The target is a PPOX class probable F420-dependent enzyme from Actinomycetes.

Target sequence: MPDLLGEDLLALLPCPSTCYIATLMPDGSPQLTQTWVDTDGRHMLINSVETHQKTRNIARDPRIALAVADPADPTVYVQVRGRVAEVRKDGAVEHIESLSQMYLGGPYPWFGGRDQVRVIYVIEPDRIRAPADSAGPAGRGPLQSGSQTPHVV

Starting minibinder sequence: PTARELLRQLIEVAEDEDMDDETRGRRIVEILSGLLRVAKLRAITSGLLLQYIDAIEDDGVVITKSGLLFYASAIRKDIERIEAEEAQ

Predicted starting complex, target first:
Amino acid sequence: MPDLLGEDLLALLPCPSTCYIATLMPDGSPQLTQTWVDTDGRHMLINSVETHQKTRNIARDPRIALAVADPADPTVYVQVRGRVAEVRKDGAVEHIESLSQMYLGGPYPWFGGRDQVRVIYVIEPDRIRAPADSAGPAGRGPLQSGSQTPHVV
Amino acid sequence: PTARELLRQLIEVAEDEDMDDETRGRRIVEILSGLLRVAKLRAITSGLLLQYIDAIEDDGVVITKSGLLFYASAIRKDIERIEAEEAQ
Repeated sequence: MPDLLGEDLLALLPCPSTCYIATLMPDGSPQLTQTWVDTDGRHMLINSVETHQKTRNIARDPRIALAVADPADPTVYVQVRGRVAEVRKDGAVEHIESLSQMYLGGPYPWFGGRDQVRVIYVIEPDRIRAPADSAGPAGRGPLQSGSQTPHVV
Repeated sequence: PTARELLRQLIEVAEDEDMDDETRGRRIVEILSGLLRVAKLRAITSGLLLQYIDAIEDDGVVITKSGLLFYASAIRKDIERIEAEEAQ
């Protein structure tokens, strides 16, 4: 179903888009971090490490929020609320290498060492708000609003 | 400090085998934060630096020497690209 993620997400996710993920700390406050993201066409996928704070947060409370932005224009972004439906180890090494190819153009450098246990967050969106939902066909840019007739200069 | 000075410091920290892990982590975070302030890095590179900072500060990751030098190479390429564009 192409409309589960929507056209704006499906356009951003195969590209090296900027992604921020919010997870819930034990005291309920948000932790916000920048991450890489892609999709298998149905779910949003994020790669992380089994022992990192984000992963512990998700294990306790799977609710998350995401912002996925066009790296060339940060005012063009998609907001997502949802949950992590699965934290998966199988295929996680292949997944971070695939993300590295998309984002860096090469193999993942394993900065924390190869003994890190990688995981995939399989994300089910519940609510998606995309720029197309609030903007007209041509009025999406950060420039002057719409076509201008001079009335304030 | 200039972006090249900060990059040099990063390599020095990576190669200092006598520095303890906690001090190294603090120095890396300081240097990468400085790079984010002074250099107009590509969004991909900036994201990489932020992920690195988060890994150290939030997750206590001890960065490998080889990993750090890989990142220094990526940062160097960005600085060289910026300098070439400014020279045109």

Every structure described here, and every gain, loss or lack of change, is a computational estimate rather than a measurement.

Q: Binder Ile44, in helix 3, rests against the target's Pro16. What does the mutation I44M do?

A: Predicted affinity falls sharply, and the starting design remains the baseline, the best design so far. The binder can no longer be placed reliably on the target. Perhaps long, flexible methionine fits this spot less well than a compact, branched side chain.

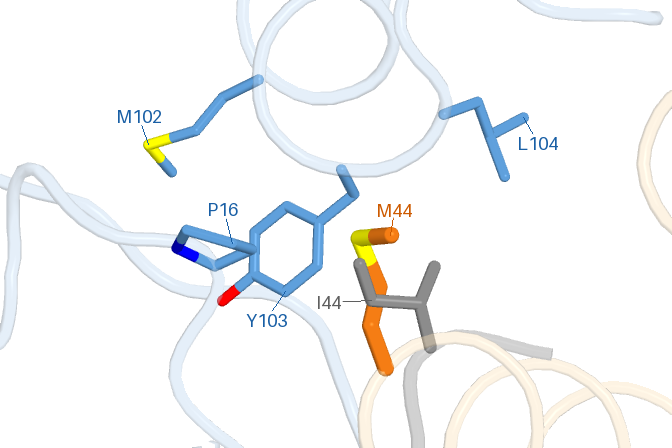
I44M, with the old side chain in gray, the new one in orange, and target Pro16, Met102, Tyr103 and Leu104 in blue. These views use one predicted model apiece and draw its polar contacts as dashes; the text counts only contacts that most of the models share.

Q: Binder Asp59, in helix 3, lies against target His52 and hydrogen-bonds to both that residue and the backbone of Gln53. How does D59Y fare?

A: The calculation strongly disfavors it, so Asp59 stays. No trustworthy binding arrangement emerges. A bulky ring probably cannot reproduce the hydrogen bonds that the small carboxylate accepts.

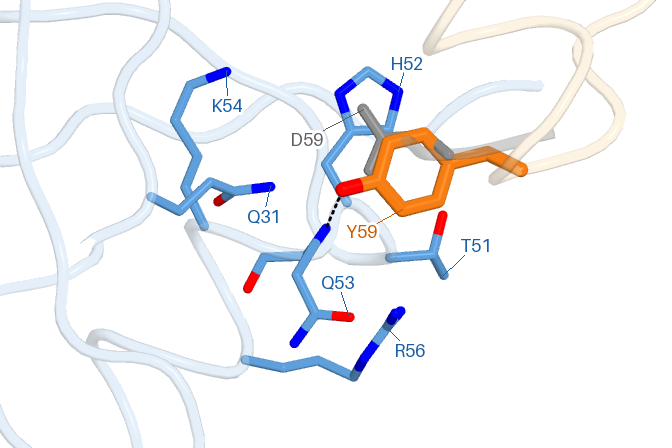
D59Y, with target residues including Gln31, His52 and Gln53.

Q: Binder Asp54, also in helix 3, sits against target Thr33. What follows from D54N, which turns the acid into an amide?

A: It is predicted to be very damaging and is dropped. The binder's placement becomes uncertain. Since the shape hardly changes, the negative charge may matter, though the Thr33 contact does not explain why.

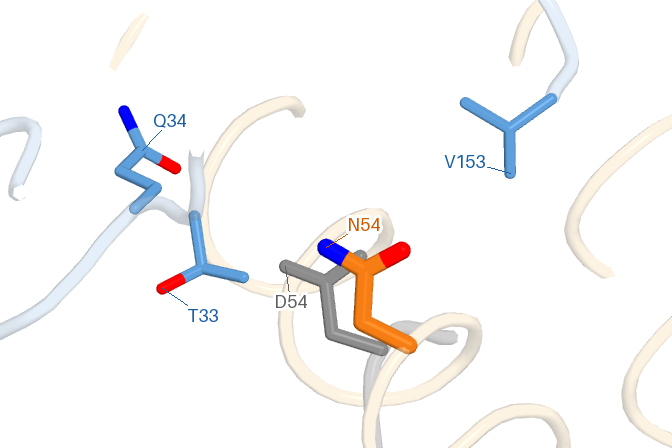
D54N, with target Thr33, Gln34 and Val153.

Q: One turn back, binder Gln51 hydrogen-bonds to target Gln34. What about Q51T, a shorter polar side chain?

A: Predicted affinity falls steeply, and the baseline stands. The modelled complex is too uncertain to show new contacts, but threonine plausibly lacks the reach to bond with Gln34.

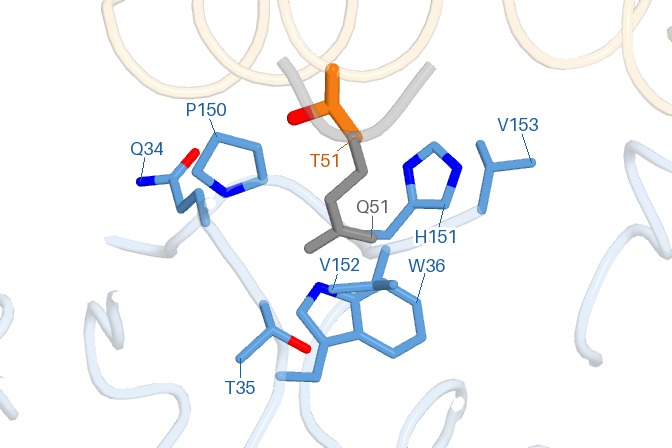
Q51T, with target residues including Gln34, Thr35 and Trp36.

Q: And if Q51L replaces that same partner of target Gln34 with a nonpolar side chain nearer its size?

A: This too is heavily disfavored by the calculation, and Gln51 stays. Again there is no dependable placement. Leucine's side chain cannot hydrogen-bond, so the two trials suggest a need for both length and a polar tip.

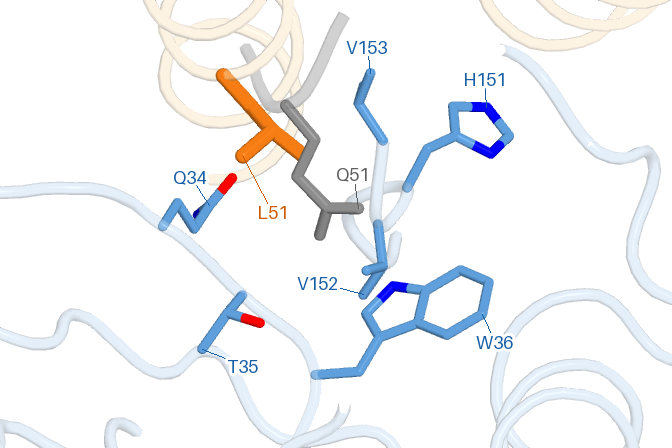
Q51L, with target Gln34, Thr35 and Trp36 among the residues drawn.

Q: In helix 4, binder Tyr71 leans on target Pro109 and Phe111. What does Y71D bring?

A: The mutation is predicted to be severely damaging and is discarded. Asp71 finds no lasting partner, the binder shifts, and its Gln51 loses the hydrogen bond to target Gln34. A charge is probably costly beside this nonpolar patch.

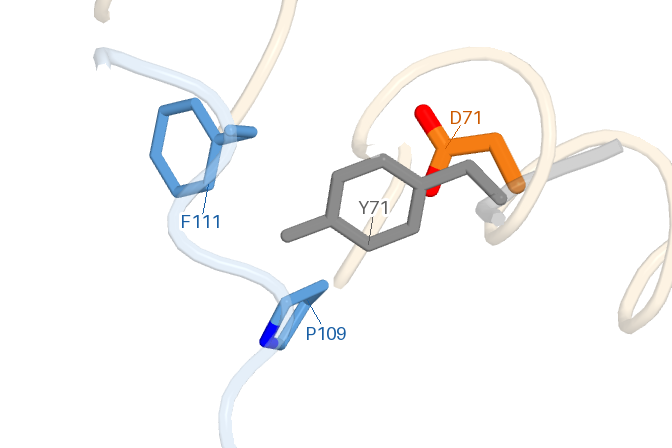
Y71D, with target Pro109 and Phe111.

Q: Binder Tyr52 meets target Phe111 from helix 3. What happens when Y52V trades its ring for a small branched side chain?

A: Predicted affinity rises greatly, and Y52V enters the baseline. Val52 still contacts Phe111, while binder Leu48 gains a contact with target Trp36. Removing the ring may relieve crowding and let the helix settle more snugly.

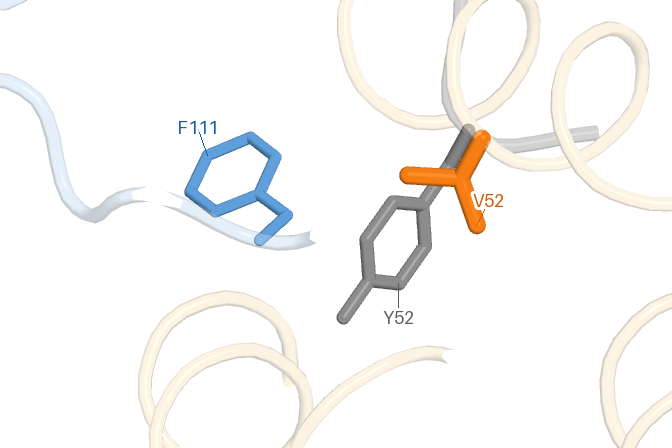
Y52V, with target Phe111.

Q: Binder Leu49, in helix 3, has no consistent contact with the target. Does L49M matter?

A: Predicted affinity is about the same, so the mutation is not kept. Met49 also stays clear of the target, which likely explains the result.

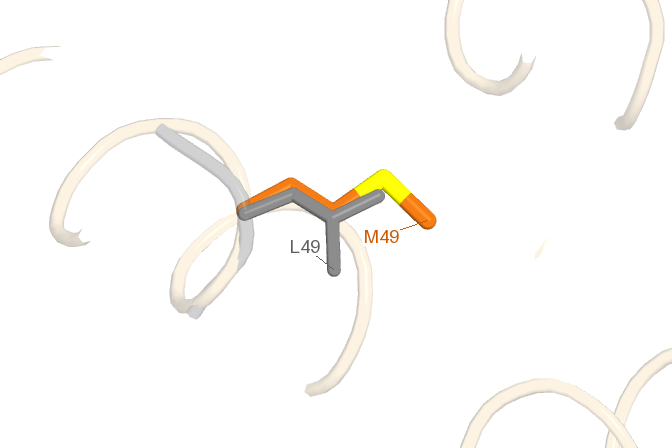
L49M, with no target residue near enough to draw.

Q: Binder Ile11 lies in helix 1, away from the interface. What comes of trimming it with I11V?

A: It is predicted to be tolerated, without benefit, and the baseline holds. Val11 is likewise out of contact, and the fold presumably absorbs the loss of one carbon.

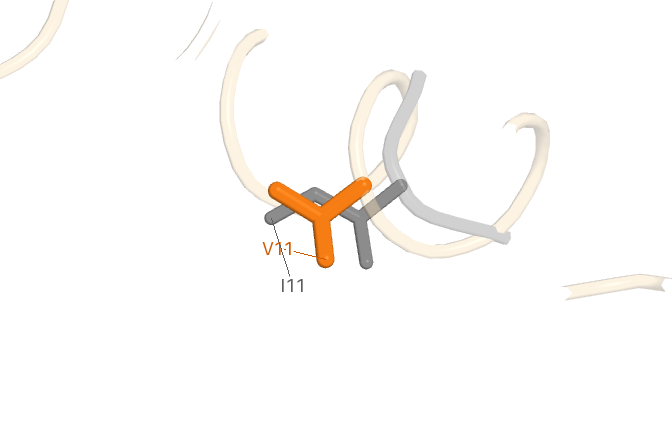
I11V, with no target residue within drawing range.

Q: Binder Ala43, in helix 3, only grazes target Pro71. What if A43S adds a hydroxyl?

A: The calculation has no real preference, and Ala43 remains. Ser43 brushes target Thr18 as well as Pro71, apparently too lightly to matter.

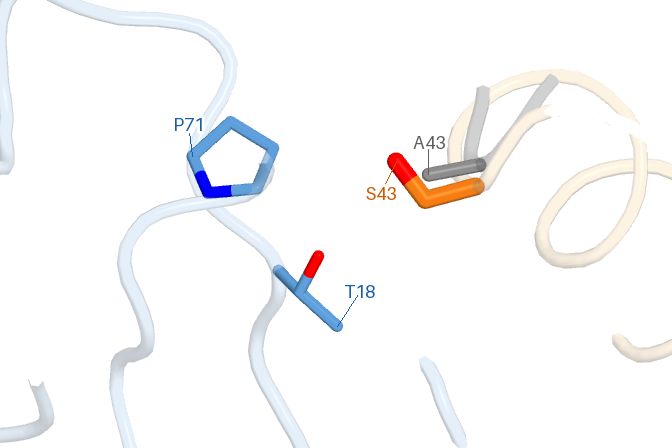
A43S, with target Thr18 and Pro71.

Q: In the current baseline, binder Tyr71 in helix 4 lies against target Phe111. How does Y71L turn out?

A: It is predicted to be advantageous and joins Y52V in the baseline. Leu71 only skims Phe111, so direct contact does not explain the gain. Although aspartate was tried on an earlier baseline, the contrast suggests that nonpolar character matters here more than a ring.

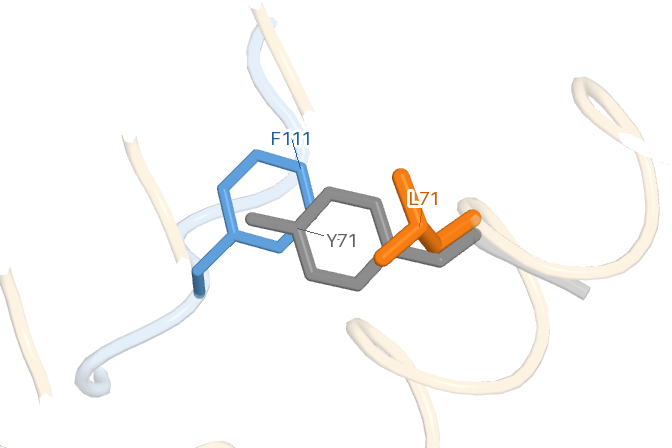
Y71L, with target Phe111.

Q: Binder Leu48, in helix 3, now also presses on target Phe111. What is the effect of L48V?

A: Predicted affinity holds roughly level, and Leu48 is retained. Val48 still reaches Phe111, so either aliphatic side chain seems to serve.

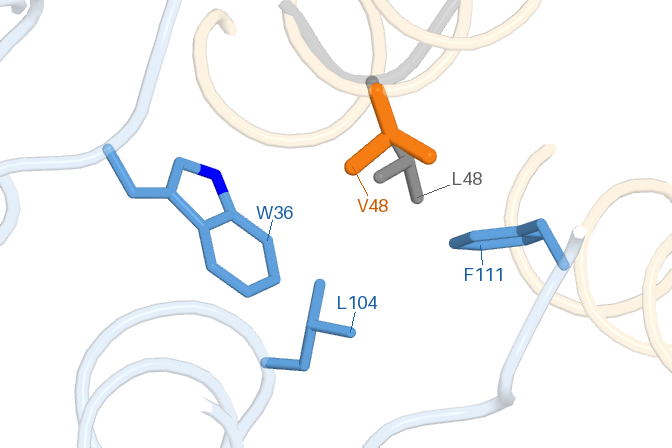
L48V, with target Trp36, Leu104 and Phe111.

Q: Binder Ala87, at the far end of helix 4, has no regular partner on the target. What does A87G do?

A: The calculation finds it neutral, and it is not adopted. Gly87 has no partner either. Glycine tends to loosen helices, but that probably costs little so near the chain's end.

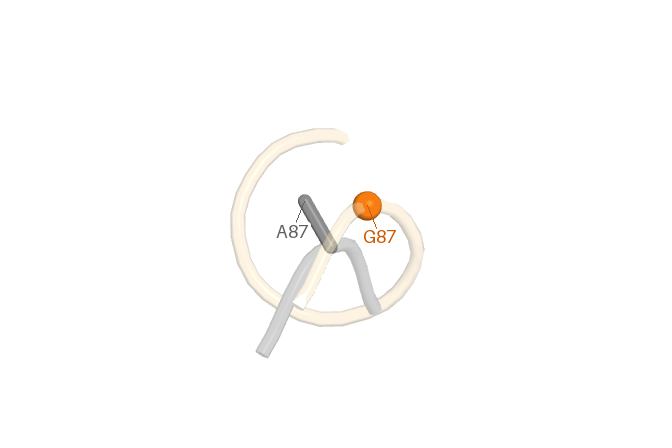
A87G, with no target residue close enough to show.

Q: Back in helix 3, binder Ile44 still contacts target Pro16. What happens with I44V?

A: The mutation is predicted to be tolerated but offers no gain, so Ile44 stays. Val44 rests on target Tyr103 instead. Set beside I44M, this suggests that the site suits compact side chains that branch near the backbone.

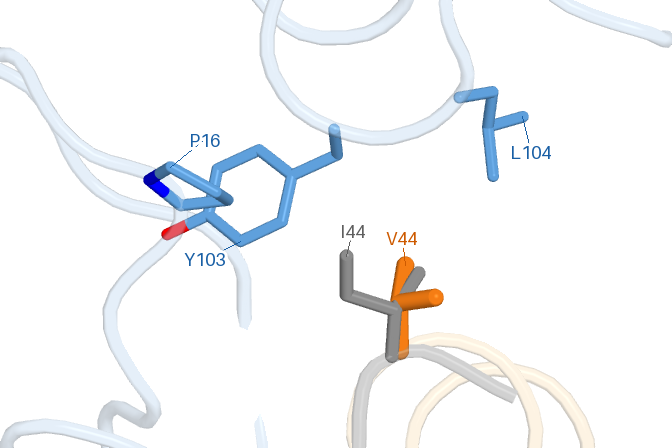
I44V, with target Pro16, Tyr103 and Leu104.

Q: Binder Gly67, in helix 4, makes only glancing contact with target Phe111. What if G67I places a hydrophobic side chain there?

A: Predicted affinity falls a long way, and the baseline keeps glycine. Ile67 does contact target Pro109 and Phe111, but the neighboring binder loop loses its hold: Val61 leaves target His52, Ile63 leaves Phe111, and Thr64 loses its backbone hydrogen bond to Phe111. The added bulk seems to act as a wedge.

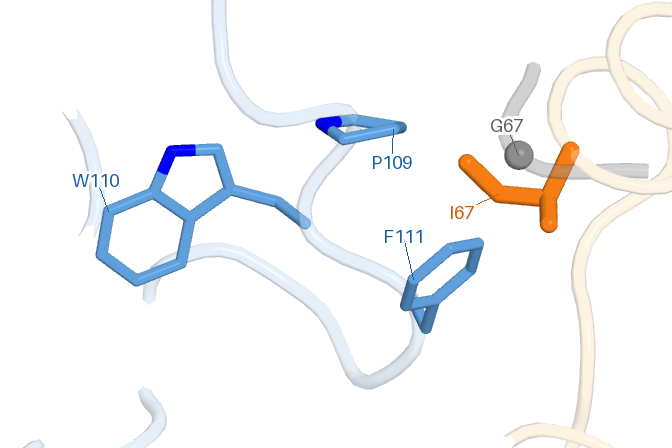
G67I, with target Pro109, Trp110 and Phe111.

Q: Binder Val52, in helix 3, sits against target Phe111. How does one more carbon, through V52I, play out?

A: There is little change in predicted affinity, and Val52 carries on. Ile52 keeps the Phe111 contact. The site appears to suit either branched side chain better than a tyrosine ring.

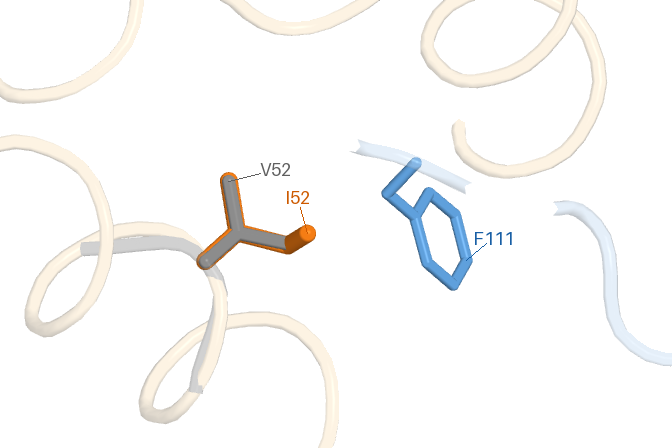
V52I, with target Phe111.

Q: Binder Leu50, in helix 3, lies alongside target Gln34. What results from L50M?

A: It is predicted to be tolerated, with no advantage, and the baseline is unchanged. Met50 has no persistent target contact, which suggests that leucine's contact contributes little.

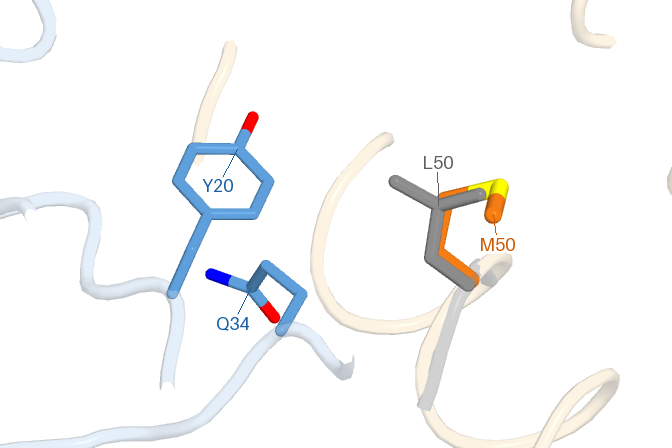
L50M, with target Tyr20 and Gln34.

The best design overall carries Y52V and Y71L. Its interface is confidently modelled, and its predicted affinity is far above that of the start.

Final sequence: PTARELLRQLIEVAEDEDMDDETRGRRIVEILSGLLRVAKLRAITSGLLLQVIDAIEDDGVVITKSGLLFLASAIRKDIERIEAEEAQ

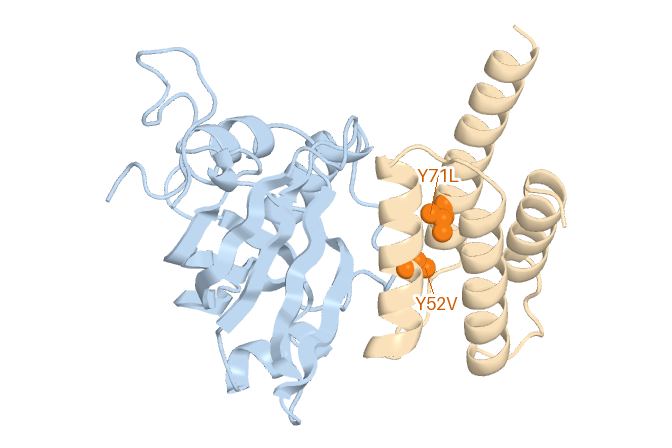
The whole final complex, with the target in pale blue, the binder in pale orange, and the Y52V and Y71L side chains as orange spheres.

The predictions favor a binder that surrounds target Phe111 with nonpolar side chains without crowding it. Binder Leu48, Val52, Ile63 and Phe70 all contact that ring, and Phe70 also reaches target Leu104 and Pro109. Valine or isoleucine suits binder position 52, leucine or valine suits 48, and leucine is preferred to tyrosine at 71. Glycine at 67 appears to leave room for the backbone hydrogen bond between binder Thr64 and target Phe111. Near target Pro16 and Tyr103, binder position 44 does best with isoleucine or valine.

The predictions also favor preserving the polar side chains of binder helix 3: Gln51 bonding to target Gln34, Asp54 against target Thr33, and Asp59 bonding to target His52 and the Gln53 backbone. Binder Asp58 bonds to target Gln31, though no trial tests its importance.

The changes to avoid, by these calculations, are methionine at binder position 44, a short or nonpolar side chain at 51, loss of the acid at 54, a large ring at 59, bulk at 67 and a negative charge at 71. Conservative mutations at the rim of the interface or away from it are expected to change little.